# Side-chain swaps in an antibody Fv directed at a TfoX/Sxy family protein

A protein surface that mixes charged side chains, exposed backbone and nonpolar groups poses a chemical problem: a binder must cover the nonpolar parts while replacing the water it strips from the polar ones. The site considered here, formed by helices and loops of a TfoX/Sxy family protein from an Omnitrophica bacterium, is such a surface. All structures and outcomes below are computed predictions, and no binding has been measured.

Target sequence, possibly a single domain of the protein: MTHKIRNLGPVSMEWLNAVGVFTLDDLKRQGAVKVYQKTKDKRFNVSLNLLYAMEAAVRNIDWRALPLAVKQELKDKVQ

Starting antibody Fv: VH: EVQLVQSGAEVKKPGESLKISCKGSGYTFTDDNIGWVRQMPGKGLEWMGIIFPYNNIIRYSPSFQGQVTISADKSISTAYLQWSSLKASDTAMYYCARDDDDIFAFDFWGQGTLVTVSS VL: DIVMTQSPDSLAVSLGERATINCKSSQSLLDPDGAINLLAWYQQKPGQPPKLLIYWASTRASGVPDRFSGSGSGTDFTLTISSLQAEDVAVYYCQQSVELPLTFGQGTKVEIK

Here is the predicted structure of the unmutated complex.
Amino acid sequence: MTHKIRNLGPVSMEWLNAVGVFTLDDLKRQGAVKVYQKTKDKRFNVSLNLLYAMEAAVRNIDWRALPLAVKQELKDKVQ
Amino acid sequence: EVQLVQSGAEVKKPGESLKISCKGSGYTFTDDNIGWVRQMPGKGLEWMGIIFPYNNIIRYSPSFQGQVTISADKSISTAYLQWSSLKASDTAMYYCARDDDDIFAFDFWGQGTLVTVSS
Amino acid sequence: DIVMTQSPDSLAVSLGERATINCKSSQSLLDPDGAINLLAWYQQKPGQPPKLLIYWASTRASGVPDRFSGSGSGTDFTLTISSLQAEDVAVYYCQQSVELPLTFGQGTKVEIK
């Protein structure tokens, strides 16, 4: 439980752990879209902000700084 | 102990350039972000943009994109707001404020820089 | 963009009485965890910069008197001043910090009746 991922709090990390994502490297390997879909498939109460937070974490930036074009691409991939 | 000290009031003419500053002290400058907020005379608060000094990322409000330039010099813990060509409508109070990376709120504010642009 | 709408625009309250200010957001202000509302309240007295009062919808900032409290969740939020003091005459702003552009409410002016 010493693995922290930027932008993600304890609740998000519980969701990620439940789908086999424990570290930033795990998240990078699967990608934000795939991990997001897995958390939704588990019926966790996730939002698009989780999707953006995971992608921003992969890029090592604050999720609020994620470019609008990237947010739109991610949104299109999960809807 | 956290302080944001802004440069002094400015009186300018239309078409002139201006760069105002916001010096942070009492904290590690790259740990938190600096937002710029405009307040026109008698009006409310308007977010202009933010710099994330850790990654040198700058984001603007759509209303201010292309109108101003936000920058920082990390070596002196100072953020800047600048105009290449001032307009009379730029007359306002300008605040810098620290966007705290833990609480996500503007927890410390500069004293403000009054910019007056008149013919 | 998240639109922040305050009500009322101005409010006159007798000394020692309760002042209530409402703020509505056009979208949820929950953080990525879905646990924290990223909503702040600021006080701006005449001639002064804004001052943080409340963050996370209900947490008082350091040094803020107990008479100030925040409540609400999702899209509906309230700032309450339980017993208005003379020094509380100010304009109050709500602000969301969940997505850029960061946005403020239009402000609520509080005066003594």

Residues are numbered sequentially along each chain, without a standard antibody scheme, and antibody residues are labelled heavy or light. In each round a script applies swaps to the template, meaning the best design so far.

At the start, heavy CDR-H2 lies against target I61, D62 and A65, while heavy CDR-H3 and light CDR-L3 meet target W63 and R64. Light CDR-L1 reaches from target W63 across to N49 and the stretch from G9 to S12.

## CDR-L1 and the heavy-chain loops

Round 1 combines heavy R59P with light D33L. With these swaps, affinity for the target is predicted to fall sharply. Light D33 hydrogen-bonds to the backbone of target G9, V11 and S12 and to the S12 side chain. These residues lie at the start of a helix, where free backbone NH groups generally suit a carboxylate. Leucine rests against target S12 and L50 but cannot accept such bonds. Proline, meanwhile, gives up the hydrogen bond from heavy R59 to the target A65 backbone. Either loss could matter, and a new salt bridge from heavy D101 to target R6 apparently does not compensate.

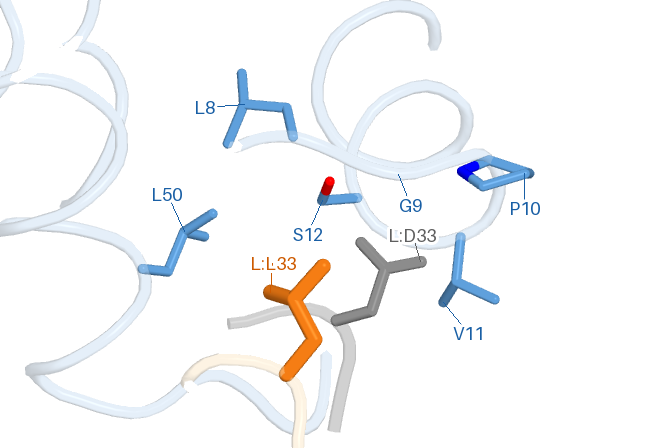
Light D33L beside target G9, V11, S12 and L50, with the old side chain in gray, the new one in orange and target residues in blue. Throughout, dashed lines are the polar contacts of just the one model drawn; a bond that most other predictions lack is treated as absent in the text.

In round 2, the form carrying heavy F104D and light L30Q is predicted to perform worse against the target than the template. The ring of heavy F104 lies against target W63 and R64. Aspartate gains a salt bridge to target R64, but leaves W63 and brings a negative charge near D62. Light Q30 retains the backbone hydrogen bond to target N49, so the heavy swap seems the likelier cause.

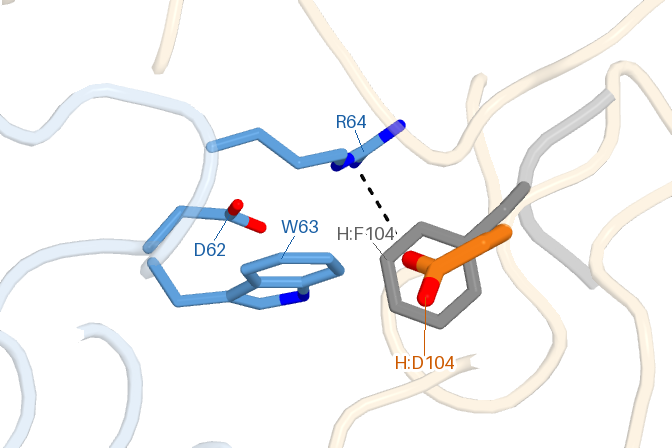
Heavy F104D with target D62, W63 and R64.

Round 3 tests heavy N55D alone, and its computed affinity comes out far behind the template's. The asparagine only grazes target R6, N60 and I61, and the aspartate retains just a faint contact with N60. Elsewhere, light V98 loses its backbone hydrogen bond to target W63. A charge without a partner may be costly here, although these small contact changes do not fully explain so large a drop.

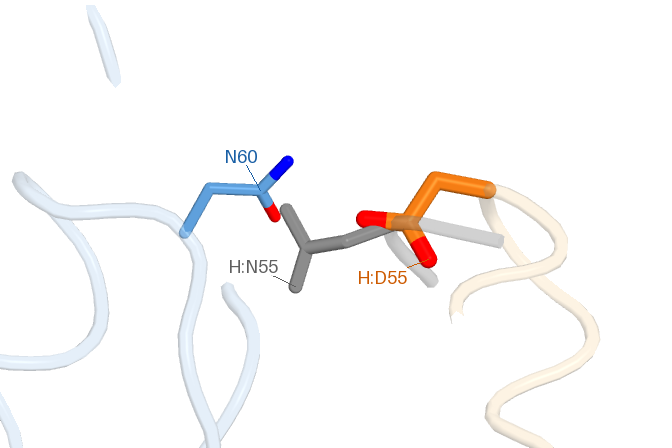
Heavy N55D near target N60, with the old binder superimposed on the new pose.

Round 4 pairs heavy F52I with light D33N, and the modelled interaction suffers severely. The antibody can no longer be placed reliably on the target, so its new contacts cannot be read. The swaps remove the aromatic ring that covers target D62 and A65 and the charge facing the start of the target helix. Either might be responsible. The starting design remains the template.

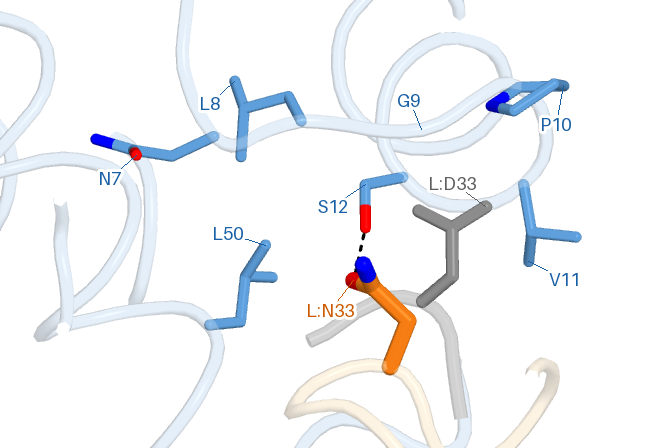
Light D33N with target residues N7 to S12 and L50.

## Around target R6 and the N60 to A65 segment

Round 5 introduces heavy Y54R and heavy D99E, which appear to leave predicted affinity higher. Heavy Y54 only brushes target R6 and N60, whereas arginine lies against R6 despite their like charges. Heavy E99 preserves the salt bridge to target R64 with a longer side chain. New hydrogen bonds also join heavy N55 to target R6 and the light S97 backbone to target R64. The pair may seat the loops more snugly, though neither swap can be credited alone. Both enter the template.

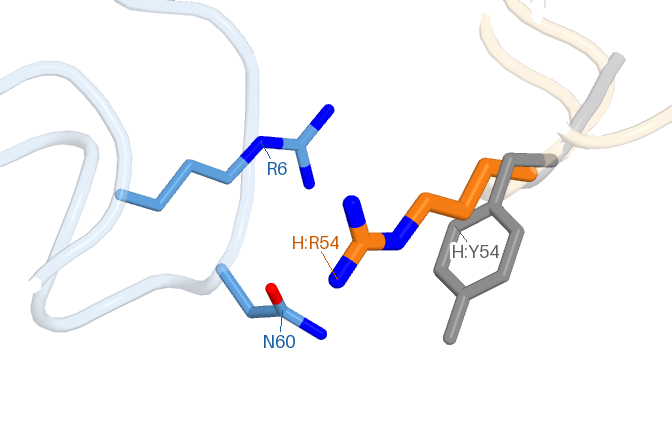
Heavy Y54R with target R6 and N60.

Round 6 makes the single swap light V98S, after which affinity is expected to stay about the same. The backbone hydrogen bond from light V98 to target W63 disappears, and serine makes only glancing contact with target W63 and R64. That bond seems dispensable here, or is offset by heavy R59 settling against target A65. The template keeps valine.

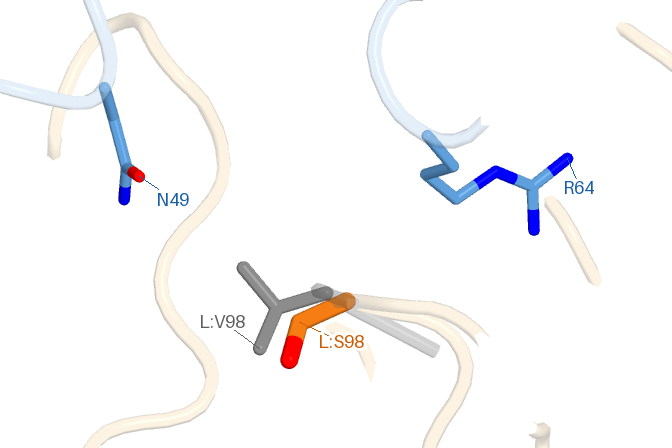
Light V98S with target N49 and R64.

Round 7 returns to heavy N55D, and this form is predicted to perform better than the template. Heavy N55 now hydrogen-bonds to target R6 and the N60 backbone. Aspartate instead forms a salt bridge with target R6, rests against I61 and hydrogen-bonds to the D62 backbone.

The background differs from that of round 3 only by heavy R54 and E99. Plausibly these position the loop so that the carboxylate finds a partner, and the acid may also ease repulsion between heavy R54 and target R6. The same swap can thus have opposite effects in different surroundings. Heavy D55 is carried forward.

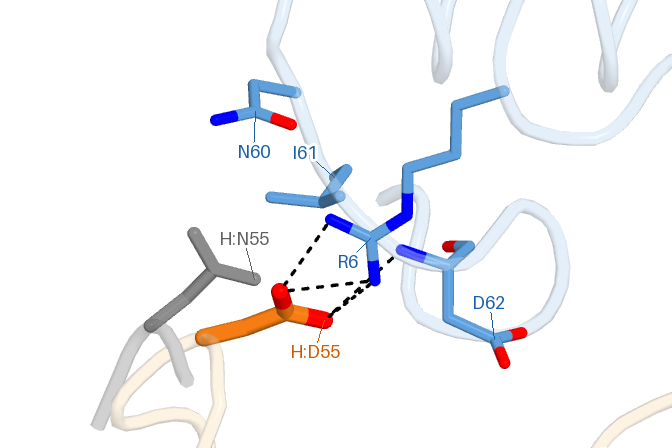
Heavy N55D with target R6, N60, I61 and D62.

Round 8 brings heavy R59Y and heavy E99L. Set against the template, the variant's computed affinity comes out far behind, and no dependable binding geometry emerges. Leucine cannot replace the salt bridge from heavy E99 to target R64, and tyrosine may not reproduce the bond from heavy R59 to the target A65 backbone. Their separate costs are unknown.

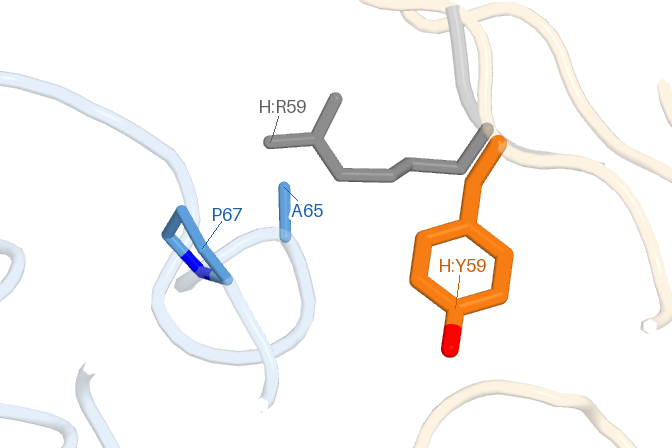
Heavy R59Y with target A65 and P67.

## Within CDR-L1 and CDR-H2, and their neighbouring loops

In round 9, with light L30Y and light D33K, the predicted interaction suffers greatly. Light Y30 loses the backbone hydrogen bond to target N49 and merely skims N45. Light K33 contacts target W63 and bonds to S12 through its own backbone, but the aspartate's hydrogen-bond network is gone. Leucine, asparagine and lysine at light 33 have each accompanied a large decline, which suggests a need for the carboxylate, although each comes with a second swap.

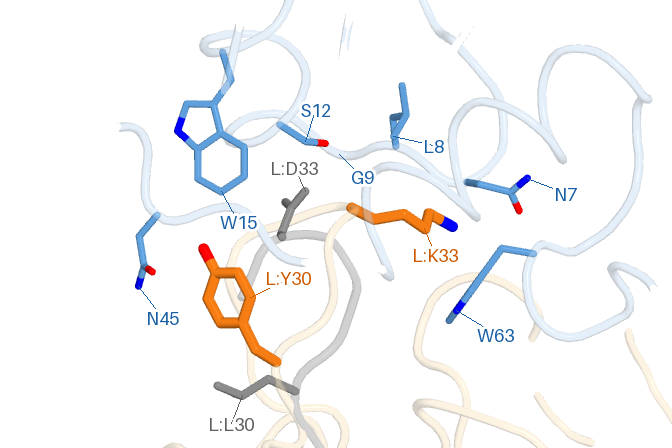
Light D33K and L30Y with target residues including G9, S12, N45 and W63.

Round 10 applies heavy P53L and light I36K, and it would seem that they leave modelled affinity higher. Neither position touches the target consistently before or after, so the contacts do not explain the gain. An indirect effect on loop shape or overall charge is possible. Both swaps join the template.

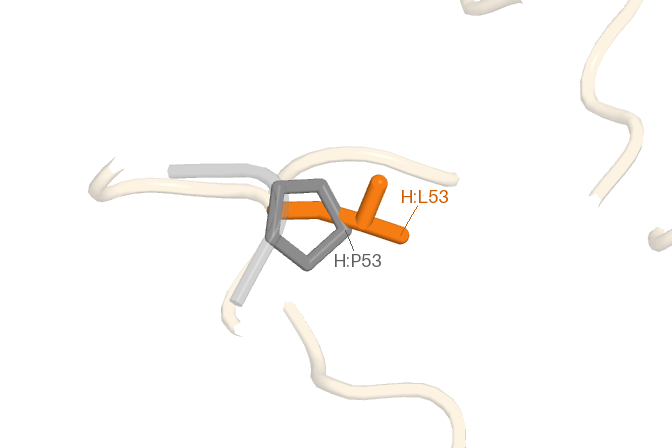
Heavy P53L, with no target residue near enough to be drawn.

Round 11 enlarges side chains through heavy D55E and heavy F104W, whereupon affinity is expected to decrease. Glutamate keeps the aspartate's contacts with target R6, I61 and D62, and tryptophan still covers target W63 and R64. However, heavy R54 no longer lies against target R6. The extra bulk may disturb a close fit even though the chemistry is conserved.

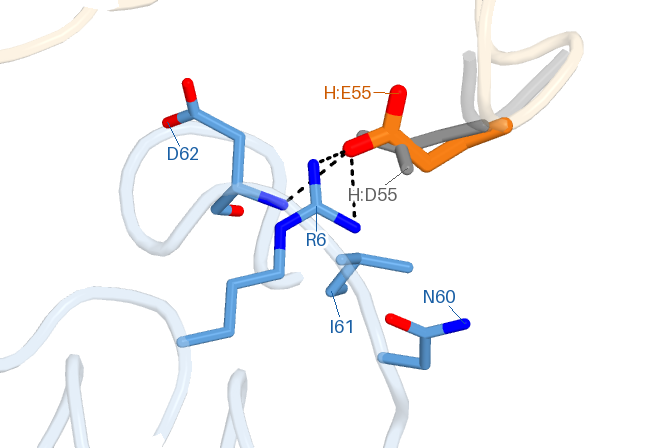
Heavy D55E with target R6, N60, I61 and D62.

## The light chain at target W63 and R64

In round 12, the form with light P32S and light L102D performs far worse than the template in the prediction. Light P32 nestles against target N49, A53 and W63, while serine keeps only N49. Light D102 forms a salt bridge with target R64, which leucine hardly reaches. Lost nonpolar contact may outweigh that bridge, or it may be costly to bury another acid by an arginine already paired with heavy E99.

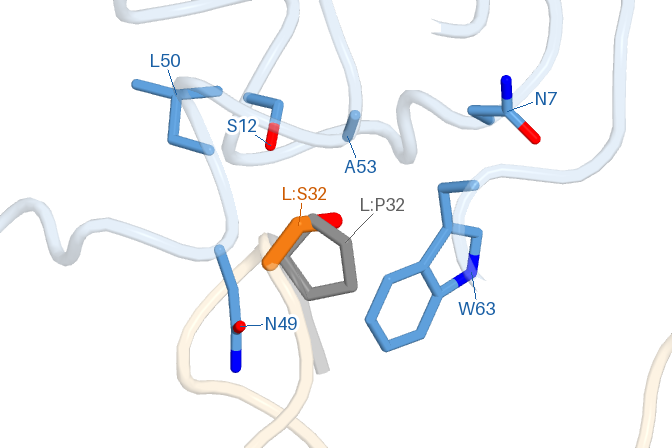
Light P32S with target residues including N49, A53 and W63.

Round 13 combines light P32Q with light V98I, and computed affinity comes out roughly even with the template's. Glutamine retains the proline's contacts with target N49, A53 and W63, adds L50 and hydrogen-bonds to the N7 backbone. Light I98 keeps the backbone bond to target W63. Taken with round 12, this suggests that covering the patch matters more than the proline ring itself. Neither swap is retained.

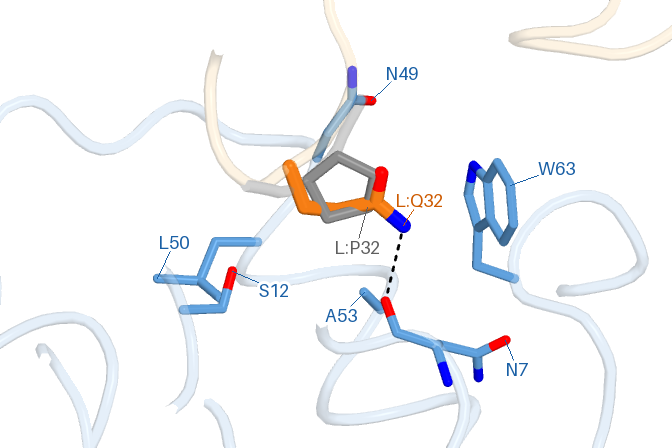
Light P32Q with target residues including N7, N49, L50, A53 and W63.

## CDR-H2 and the light-chain periphery

Round 14 introduces heavy F52S and heavy D55Q, and the modelled interaction suffers badly. Serine leaves target D62 and A65, which the phenylalanine covers. Glutamine keeps the hydrogen bond to the target D62 backbone but loses the R6 salt bridge and the I61 contact, and heavy R54 also loosens from target R6. Losses of shape fit and charge pairing probably both contribute.

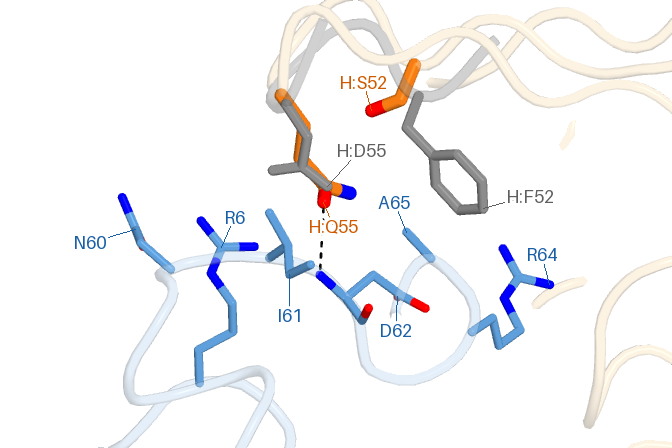
Heavy D55Q and F52S with target residues including R6, I61, D62 and A65.

In round 15, heavy R54K and light L38S appear to leave predicted affinity lower. Lysine keeps the positive charge but scarcely reaches target R6, perhaps because it lacks the flat guanidinium group that lets arginines stack. Light S38 loses the leucine's contact with target W63. Either change could account for the decline.

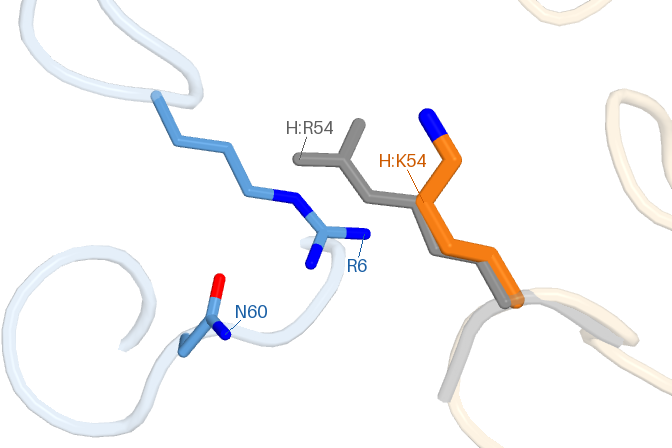
Heavy R54K with target R6 and N60.

Round 16 pairs light K36L with light A61D, the latter in CDR-L2. With these swaps, affinity is predicted to stay roughly where it is, and the template is unchanged. Neither position has a lasting contact with the target in either form. This hints that the gain in round 10 does not require lysine at light 36, although the accompanying swap prevents a clean test.

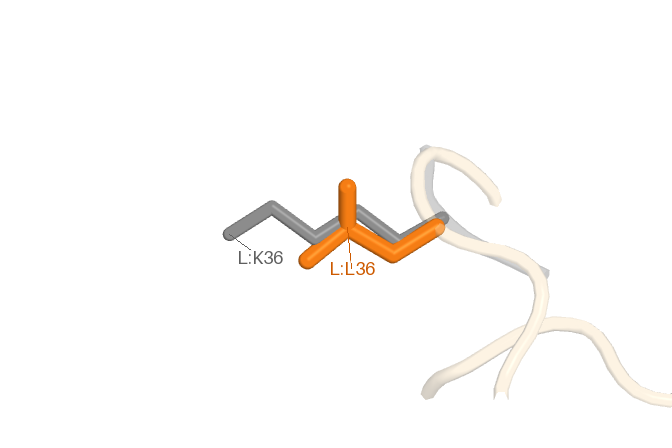
Light K36L, with no target residue close enough to show.

## The interface as a whole

The best design is the template formed in round 10, carrying heavy P53L, Y54R, N55D and D99E together with light I36K. It is predicted to be far better than the starting design, and its interface is modelled with confidence.

Final sequence: VH: EVQLVQSGAEVKKPGESLKISCKGSGYTFTDDNIGWVRQMPGKGLEWMGIIFLRDNIIRYSPSFQGQVTISADKSISTAYLQWSSLKASDTAMYYCAREDDDIFAFDFWGQGTLVTVSS VL: DIVMTQSPDSLAVSLGERATINCKSSQSLLDPDGAKNLLAWYQQKPGQPPKLLIYWASTRASGVPDRFSGSGSGTDFTLTISSLQAEDVAVYYCQQSVELPLTFGQGTKVEIK

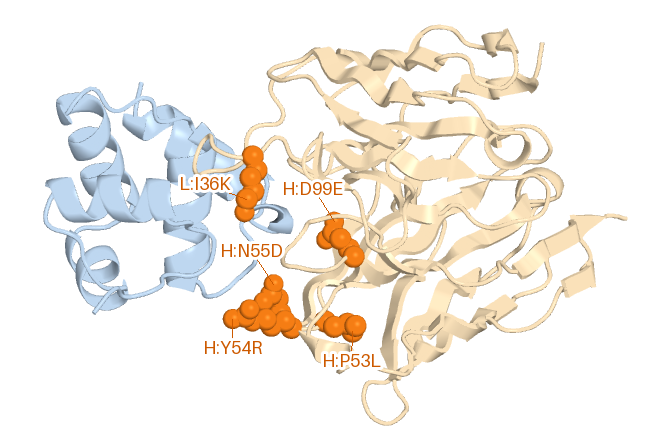
The whole final complex, with the target in pale blue, the binder in pale orange and side chains that differ from the start as orange spheres.

The predictions favor acids at distinct anchor points: aspartate at light 33 for the target G9 to S12 backbone, an acid at heavy 99 for target R64, and aspartate at heavy 55 for target R6. The last helps only in the background containing heavy R54 and E99. They also favor keeping arginine at heavy 59, where it bonds to the target A65 backbone.

Between these anchors, the favored side chains are nonpolar and close-fitting. Heavy F52 and I57 cover target I61, D62 and A65, while heavy F104 and light P32, L38 and L100 surround target W63 and R64. Light 36 and 98 appear tolerant, and light 32 seems to accept a glutamine that covers the same patch.

Most of the evidence comes from paired swaps, so individual assignments remain inferences. On that basis, the predictions argue against removing the anchoring charges, shrinking the nonpolar contacts to serine, enlarging heavy 55 and 104 together, or adding a salt bridge to target R64 while giving up contact with target W63.